# Fitting a minibinder to a Campylobacter sputorum cytochrome

A surface that mixes exposed hydrocarbon with charges of both signs poses a chemical problem: a binder has to cover the nonpolar groups without leaving polar ones cut off from both water and partners. This site on a c-type cytochrome from Campylobacter sputorum was such a surface, and it was paired with a helical minibinder of 66 residues. All structures and binding changes described here were predicted by computation, and none was observed experimentally.

Target sequence: MKKFFICLILSIISLSATQTDQSEQDAKKIYKTCANCHGINGDSPALGKSAVINLMNEEQISRALNGYLDGSYGGELKIVMKIEAQKLTKEEMQNVAKYIQTLKK

Starting binder sequence: MTAEEIKALSDDELIALYLEYREKVMGDPKPAKAFQQANYPGSDDPAYIMAAIIREFAERERRANQ

Predicted complex (target, then binder):
């Protein structure tokens, strides 16, 4: 009976590692459309108008995406970024913001 | 596709066209470069078409703020 519990604990640890890898692969796929304007490495000001997103931290990116959704943030291209932000779930926004951190040098 | 055709679209039609060309240019950074051109004389290149769509959104926003 006691040996059975040890096997269960090991299974839980393995599941957590697998889930983290899937989140990064999903975010990488999402980022391909962001690269159209922000560059493959997040180092290009989008259309000469945006901040350089690989200089932003995860919290700054999340705030900007939510600001596009509620209309509290944006310039002359805010409708384009609202369209992009609307395609993402809350989880996807968090995952892509984290993924962008991996594009820093 | 011509500049006149793009300018004639309603806001809803322009959004739909943006979503179509967004998928066609997936991962290509050329739209950002194409956006910086002063004129759009028409094109068959999806990247230049997407840039022209984005420019029209920007122009509509500018007019709405005047």
């Amino acid at each position: 009976m006691k040996k059975f519990f040890i096997c269960l604990i090991l299974s839980i640890i393995s599941l957590s590692a697998t889930q983290t890898d899937q989140s990064e692969q999903d975010a990488k796929k999402i980022y391909k459309t962001c690269a159209n304007c922000h560059g493959i490495n997040g180092d290009s000001p989008a259309l000469g108008k945006s901040a350089v997103i690989n200089l932003m931290n995860e919290e700054q990116i999340s705030r900007a995406l939510n600001g596009y959704l509620d209309g509290s943030y944006g310039g002359e291209l805010k409708i384009v970024m609202k369209i992009e932000a609307q395609k993402l779930t809350k989880e996807e926004m968090q995952n892509v913001a984290k993924y962008i951190q991996t594009l820093k040098k | 596709m011509t500049a006149e055709e793009i300018k004639a679209l309603s806001d809803d039609e322009l959004i739909a066209l943006y979503l179509e060309y967004r998928e066609k240019v997936m991962g290509d950074p050329k739209p950002a470069k194409a956006f910086q051109q002063a004129n759009y004389p028409g094109s068959d290149d999806p990247a230049y078409i997407m840039a022209a769509i984005i420019r029209e959104f920007a122009e509509r926003e500018r007019r709405a703020n005047q």

At the start, binder helix 2 lay against target Thr33, Val80, Ile83, Glu84 and Lys87. Helix 3 touched target Leu47, and helix 4 covered the target from Glu76 to Val80. Each trial made several replacements in the baseline, the best design up to that point, so individual effects could only be inferred.

## Trial 1: R22L and P31N

Benchmarked against the baseline, the R22L/P31N variant ranked lower for predicted binding and was dropped. Binder Arg22 in helix 2 had hydrogen-bonded to target Thr33 and formed a salt bridge with Glu84, neither of which a leucine side chain can do. Binder Pro31 had only grazed the target. The variant could not be placed reliably, leaving its contacts unknown.

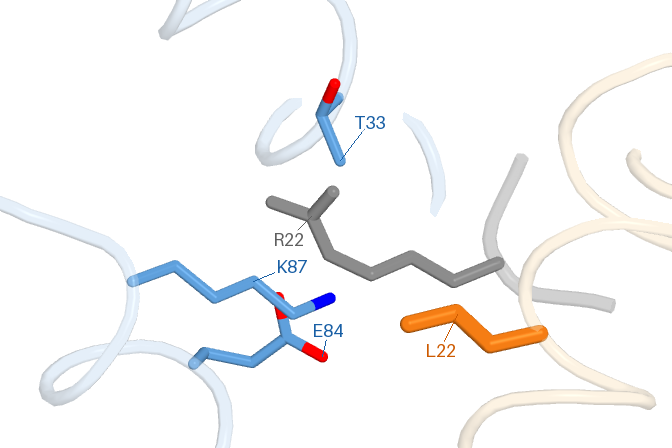
R22L near target Thr33, Glu84 and Lys87, with the old side chain gray, the new one orange and target residues blue. In every panel, a dashed line is a polar contact in that particular model; the text follows the consensus of the predictions, so the two can differ.

## Trial 2: L19I and A58D

The L19I/A58D variant roughly kept its predicted affinity, and the baseline stood. Binder Ile19 packed against target Ile83 as leucine had, consistent with their similar chemistry. In helix 4, Asp58 retained alanine's contact with target Leu77 but not with the like-charged Glu76. Binder Glu61 lost its salt bridge to target Lys78 without evident net cost.

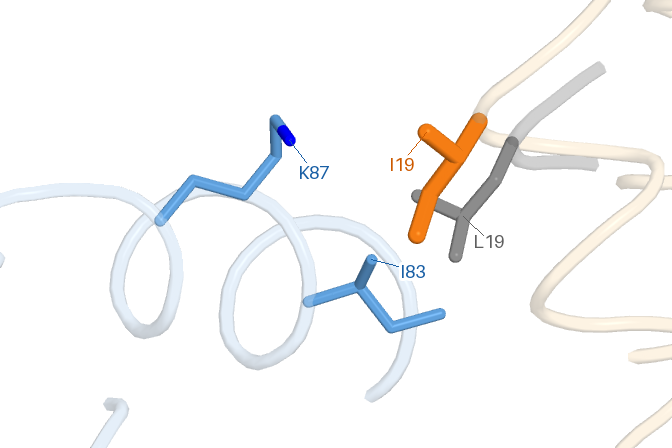
L19I beside target Ile83 and Lys87.

## Trial 3: M26P and F35M

Following M26P and F35M, predicted binding was enhanced, and both entered the baseline. In binder helix 3, Phe35 had rested on target Leu47, whereas the flexible Met35 also reached Cys37 and Ala46. Binder Pro26 gave up methionine's packing on target Lys32 and Thr33, but the neighboring Val25 backbone gained a hydrogen bond to target Asn36. Either replacement could have been responsible.

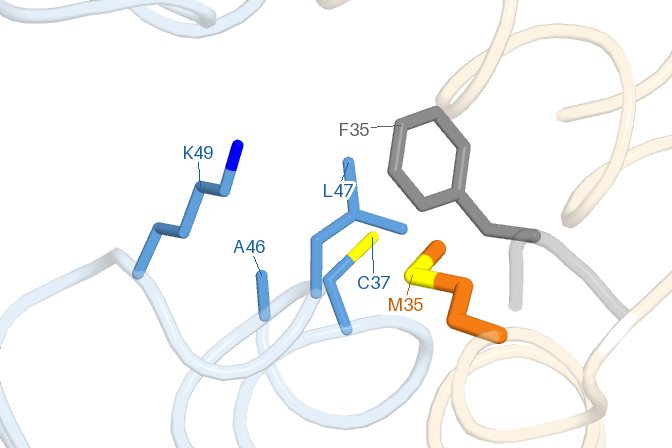
F35M among target Cys37, Ala46, Leu47 and Lys49.

## Trial 4: Y18W, P29S, I54M and F57M

Y18W, P29S, I54M and F57M were predicted to make the binder looser than the baseline and were discarded. Binder Trp18 preserved tyrosine's packing but lost its hydrogen bond to target Glu84. In helix 4, Met54 exchanged target Leu47 and Val80 for Cys37, and Met57 lost target Ile79. Binder Ser29 hydrogen-bonded to the backbone of target Ile40 in place of proline's packing, apparently too little to compensate.

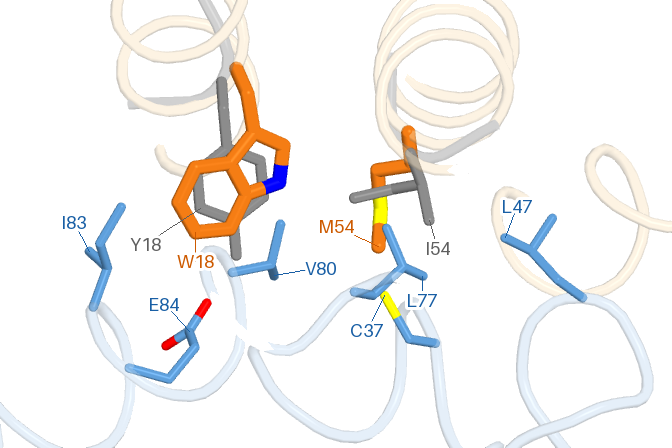
Y18W and I54M with target Cys37, Leu47, Leu77, Val80, Ile83 and Glu84.

## Trial 5: Y18K, R22H, G27F and R62K

Against the baseline, the Y18K/R22H/G27F/R62K variant ranked far lower for predicted binding and was rejected. No dependable arrangement of the complex emerged. Binder Tyr18 and Arg22 had engaged target Glu84, the Gly27 backbone had bonded to target Lys32 and Asn36, and binder Arg62 had paired with target Glu76. Disturbing them together probably undermined much of the interface.

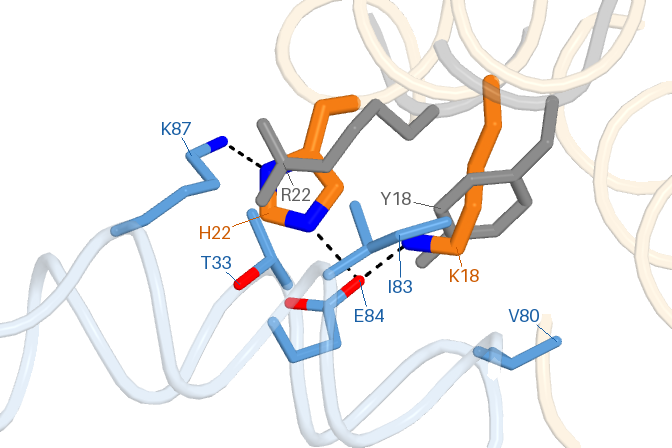
R22H and Y18K with target Thr33, Val80, Ile83, Glu84 and Lys87.

## Trial 6: G27Y and A32D

The G27Y/A32D variant lost predicted affinity and was set aside. Binder Tyr27 lay against target Lys32, Ala35 and Ile40, but glycine's backbone hydrogen bonds disappeared. Binder Asp32 likewise lost alanine's backbone bond to target Asn36 and its packing on Cys37. The larger side chains may have kept the backbones apart.

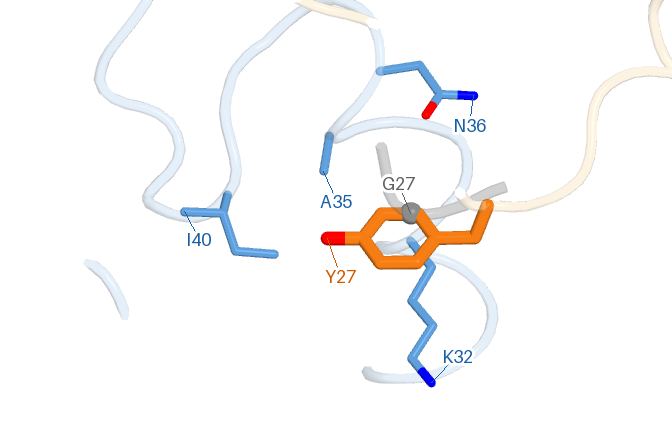
G27Y beside target Lys32, Ala35, Asn36 and Ile40.

## Trial 7: M35Q and A58G

Following M35Q and A58G, computed binding was reduced, so neither was kept. Binder Gln35 hydrogen-bonded to the backbone of target Leu47 but no longer covered Cys37 or Ala46. Without alanine's methyl group, binder Gly58 only brushed target Leu77. Backbone bonds from binder Val25 and Gly27 also vanished, and these losses plausibly outweighed the new polar contact.

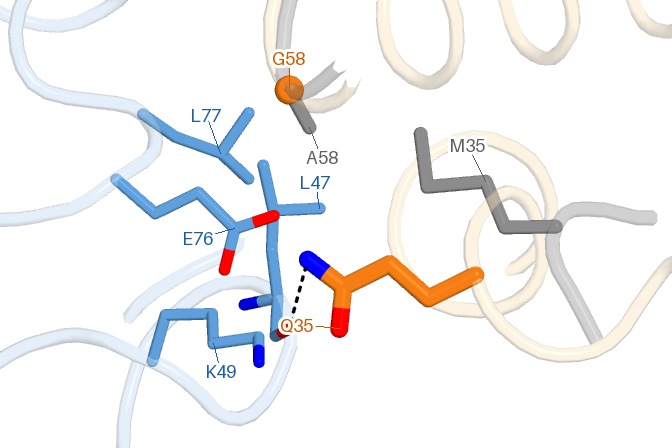
M35Q and A58G near target Leu47, Lys49, Glu76 and Leu77, with the old binder laid onto the new pose.

## Trial 8: P26F and P31N

P26F and P31N were predicted to give a tighter binder, which became the baseline. At the end of helix 2, Pro26 had scarcely reached the target, while Phe26 spread across target Thr33, Asn36 and Glu84. Binder Asn31 made less contact with target Asn36 than proline had. The aromatic ring was thus a plausible source of the gain, although it was never tested alone.

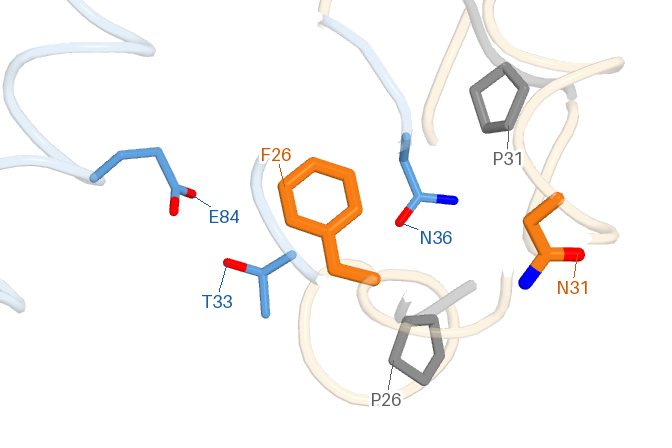
P26F and P31N with target Thr33, Asn36 and Glu84.

## Trial 9: A32L and N39K

Compared with the baseline, the A32L/N39K variant ranked lower for predicted binding and was dropped. Binder Leu32 packed on target Asn36, which alanine had hardly met, but the backbones of binder Gly27 and Asp28 lost their hydrogen bonds to it. Binder loop position 39 made no lasting target contact before or after. The contacts did not settle the cause.

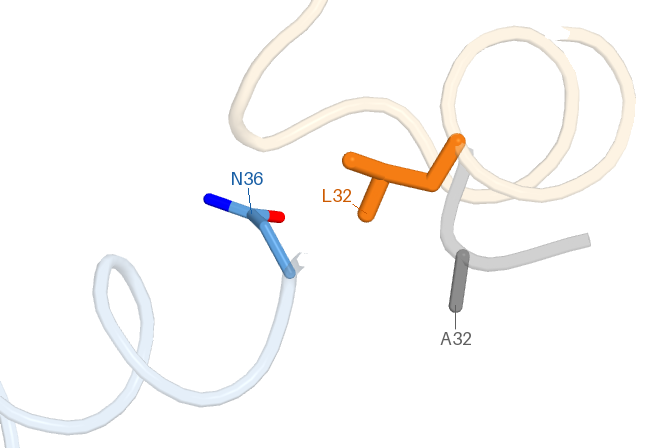
A32L beside target Asn36.

## Trial 10: R22A, A51G, R55P and E61K

The R22A/A51G/R55P/E61K variant lost a great deal of predicted affinity and was rejected. Its position on the target was uncertain. Binder Ala22 could not preserve the salt bridge to target Glu84, and Lys61 reversed the charge that had complemented target Lys78. Glycine and proline may also have destabilized binder helix 4, where Arg55 had leaned on target Leu47.

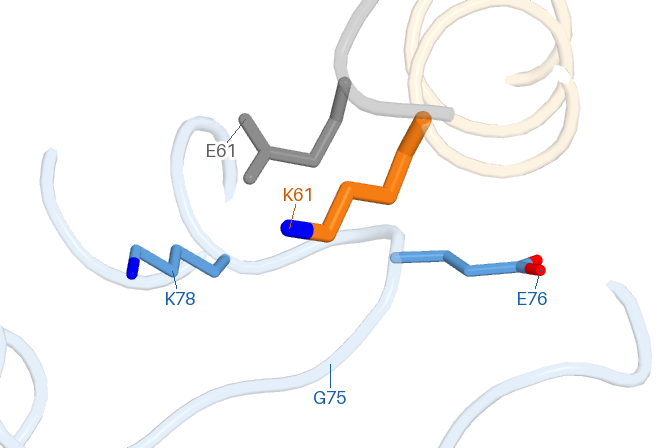
E61K near target Gly75, Glu76 and Lys78.

## Trial 11: I54T, R55Y, E61Q and R62A

Following I54T, R55Y, E61Q and R62A, all in helix 4, modelled binding was reduced and the baseline stood. Binder Gln61 and Ala62 still touched the target but, being neutral, lost the salt bridges to target Lys78 and Glu76, respectively. Binder Thr54 traded target Leu77 for Val80, and Tyr55 added contact with target Lys49. Packing apparently could not replace charge pairing.

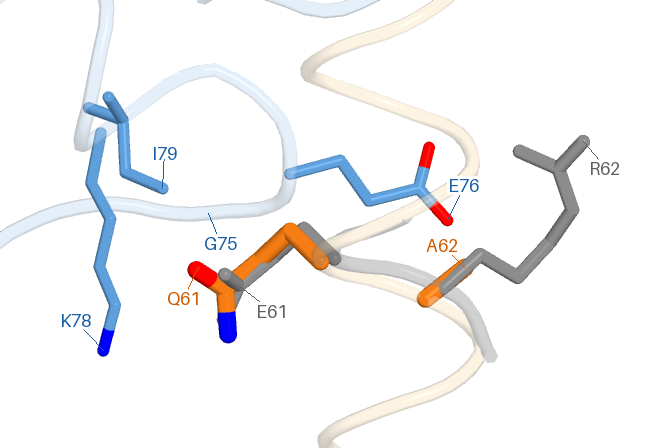
E61Q and R62A with target Gly75, Glu76, Lys78 and Ile79.

## Trial 12: G27E and F57L

G27E and F57L were predicted to make the binder far looser than the baseline and were discarded. Binder Glu27 lost glycine's backbone bond to target Asn36, and neighboring Phe26 lost its packing on target Thr33 and Asn36. Binder Leu57 only skimmed target Ile79 and Val80, which the larger phenylalanine had covered. Separate parts of the interface seemed to weaken together.

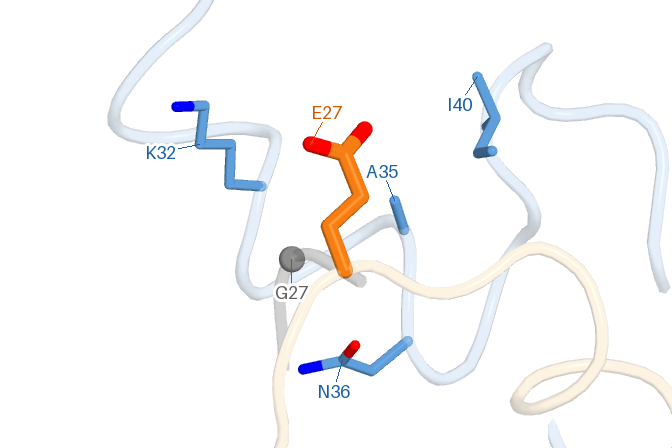
G27E near target Lys32, Ala35, Asn36 and Ile40, with the old binder superimposed on the new pose.

## Trial 13: L19D, N31V, A32Q and A34G

Benchmarked against the baseline, the L19D/N31V/A32Q/A34G variant ranked lower for computed binding and was not retained. Binder Asp19 gained a salt bridge to target Lys87, while Val31 and Gln32 packed on target Asn36 and Cys37, respectively. However, binder Phe26 and Asp28 lost their hold on target Asn36. Gly34 had no steady target contact but may have loosened binder helix 3.

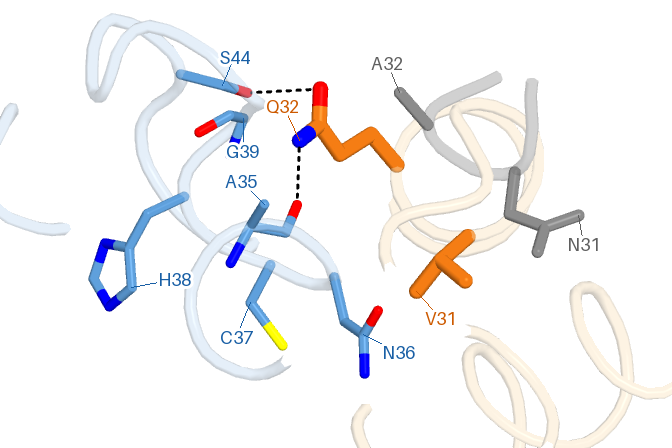
A32Q and N31V near target Ala35, Asn36, Cys37 and His38, with the old binder laid onto the new pose.

## Trial 14: R22E, V25Y, R55V and E61V

The R22E/V25Y/R55V/E61V variant lost predicted affinity and was dropped. Binder Glu22 paired with target Lys87 but brought negative charge near target Glu84, arginine's former partner. Binder Val61 kept its packing yet lost the salt bridge to target Lys78. Binder Val55 let go of target Leu47, and Tyr25 found no stable partner. Poorer charge matching probably contributed.

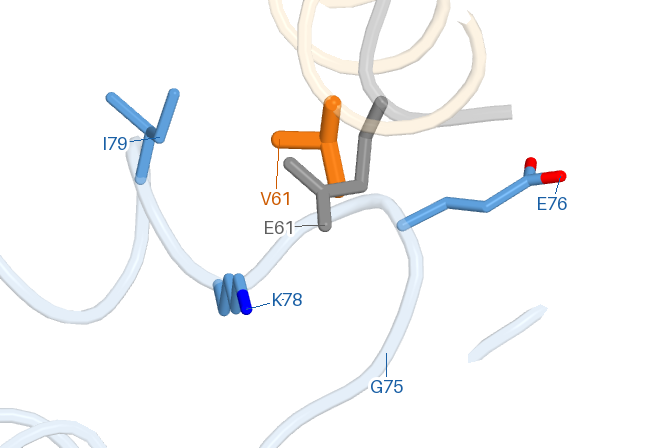
E61V beside target Gly75, Glu76, Lys78 and Ile79.

## Trial 15: K7R, N31W, M35F and N39K

Following K7R, N31W, M35F and N39K, predicted binding was essentially unaltered, and none was adopted. Binder Phe35 added target Leu47 to methionine's contacts with Asn36 and Cys37. Binder Gln36 gained a hydrogen bond to target Asn36 as binder Gly27 and Asp28 lost theirs, perhaps an even exchange. Binder Arg7, Trp31 and Lys39 made no persistent target contact.

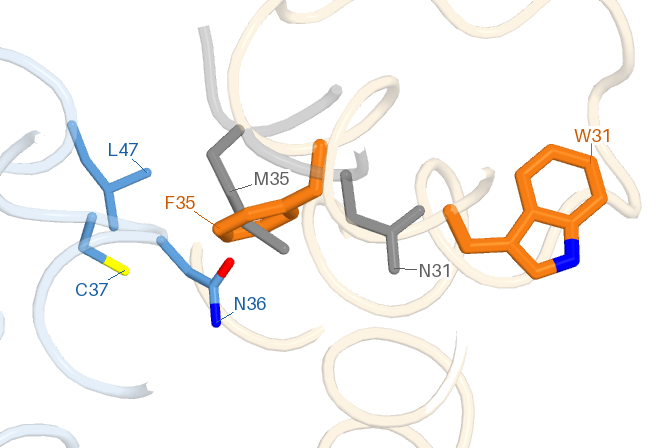
M35F and N31W with target Asn36, Cys37 and Leu47.

## Trial 16: A32L, M35F, D44E and M50F

A32L, M35F, D44E and M50F were predicted to tighten binding relative to the baseline, and all were kept. Binder Leu32 packed on target Asn36, while Phe35 met target Leu47 in place of Asn36 and Cys37. Binder Gln36 bonded to the backbone of target Asn36 as the bonds from binder Gly27 and Asp28 disappeared. Binder Glu44 and Phe50 had no steady target contact. Since A32L and M35F had each appeared earlier without a gain, the contacts did not fully explain this one.

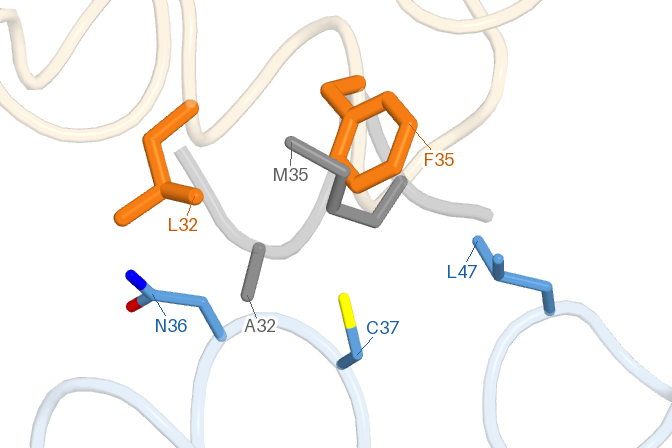
M35F and A32L with target Asn36, Cys37 and Leu47.

## The final design

Trial 16 gave the overall best design, which ranked far above the start for predicted binding and had a confidently modelled interface. Its net replacements were M26F, P31N, A32L, D44E and M50F, with position 35 back at phenylalanine.

Final binder sequence: MTAEEIKALSDDELIALYLEYREKVFGDPKNLKAFQQANYPGSEDPAYIFAAIIREFAERERRANQ

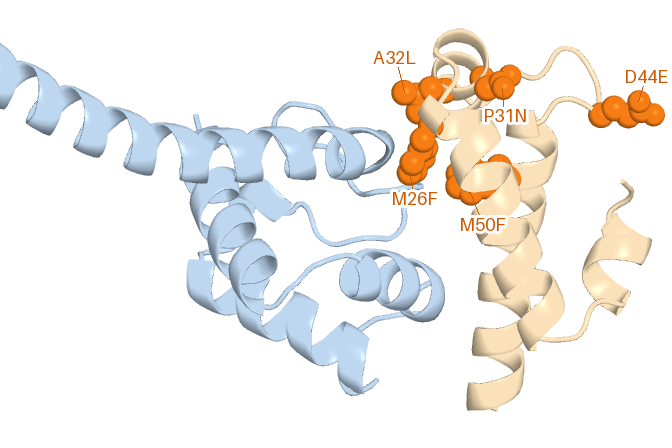
The final complex, with the target pale blue, the binder pale orange and side chains that differ from the start as orange spheres.

## What this target wanted from a binder

The predictions favored nonpolar cover for the target's exposed hydrocarbon: binder Ile15 and Tyr18 on target Ile83, Ile54 on target Leu47 and Leu77, and Phe57 on target Ile79 and Val80. They also favored phenylalanine at binder position 26, over target Thr33 and Asn36, and accepted methionine or phenylalanine at 35. Leucine at 32 depended on the accompanying replacements.

Around that packing, the preferred designs presented binder Tyr18 and Arg22 to target Glu84, an acid at 61 to target Lys78, and arginine at 62 to target Glu76. Every variant that replaced binder Arg22, Gly27 or Glu61 had weaker predicted binding, though always alongside other changes. The predictions therefore argued against removing those charges, adding bulk at 27, shrinking Phe57, or introducing glycine or proline into helix 4.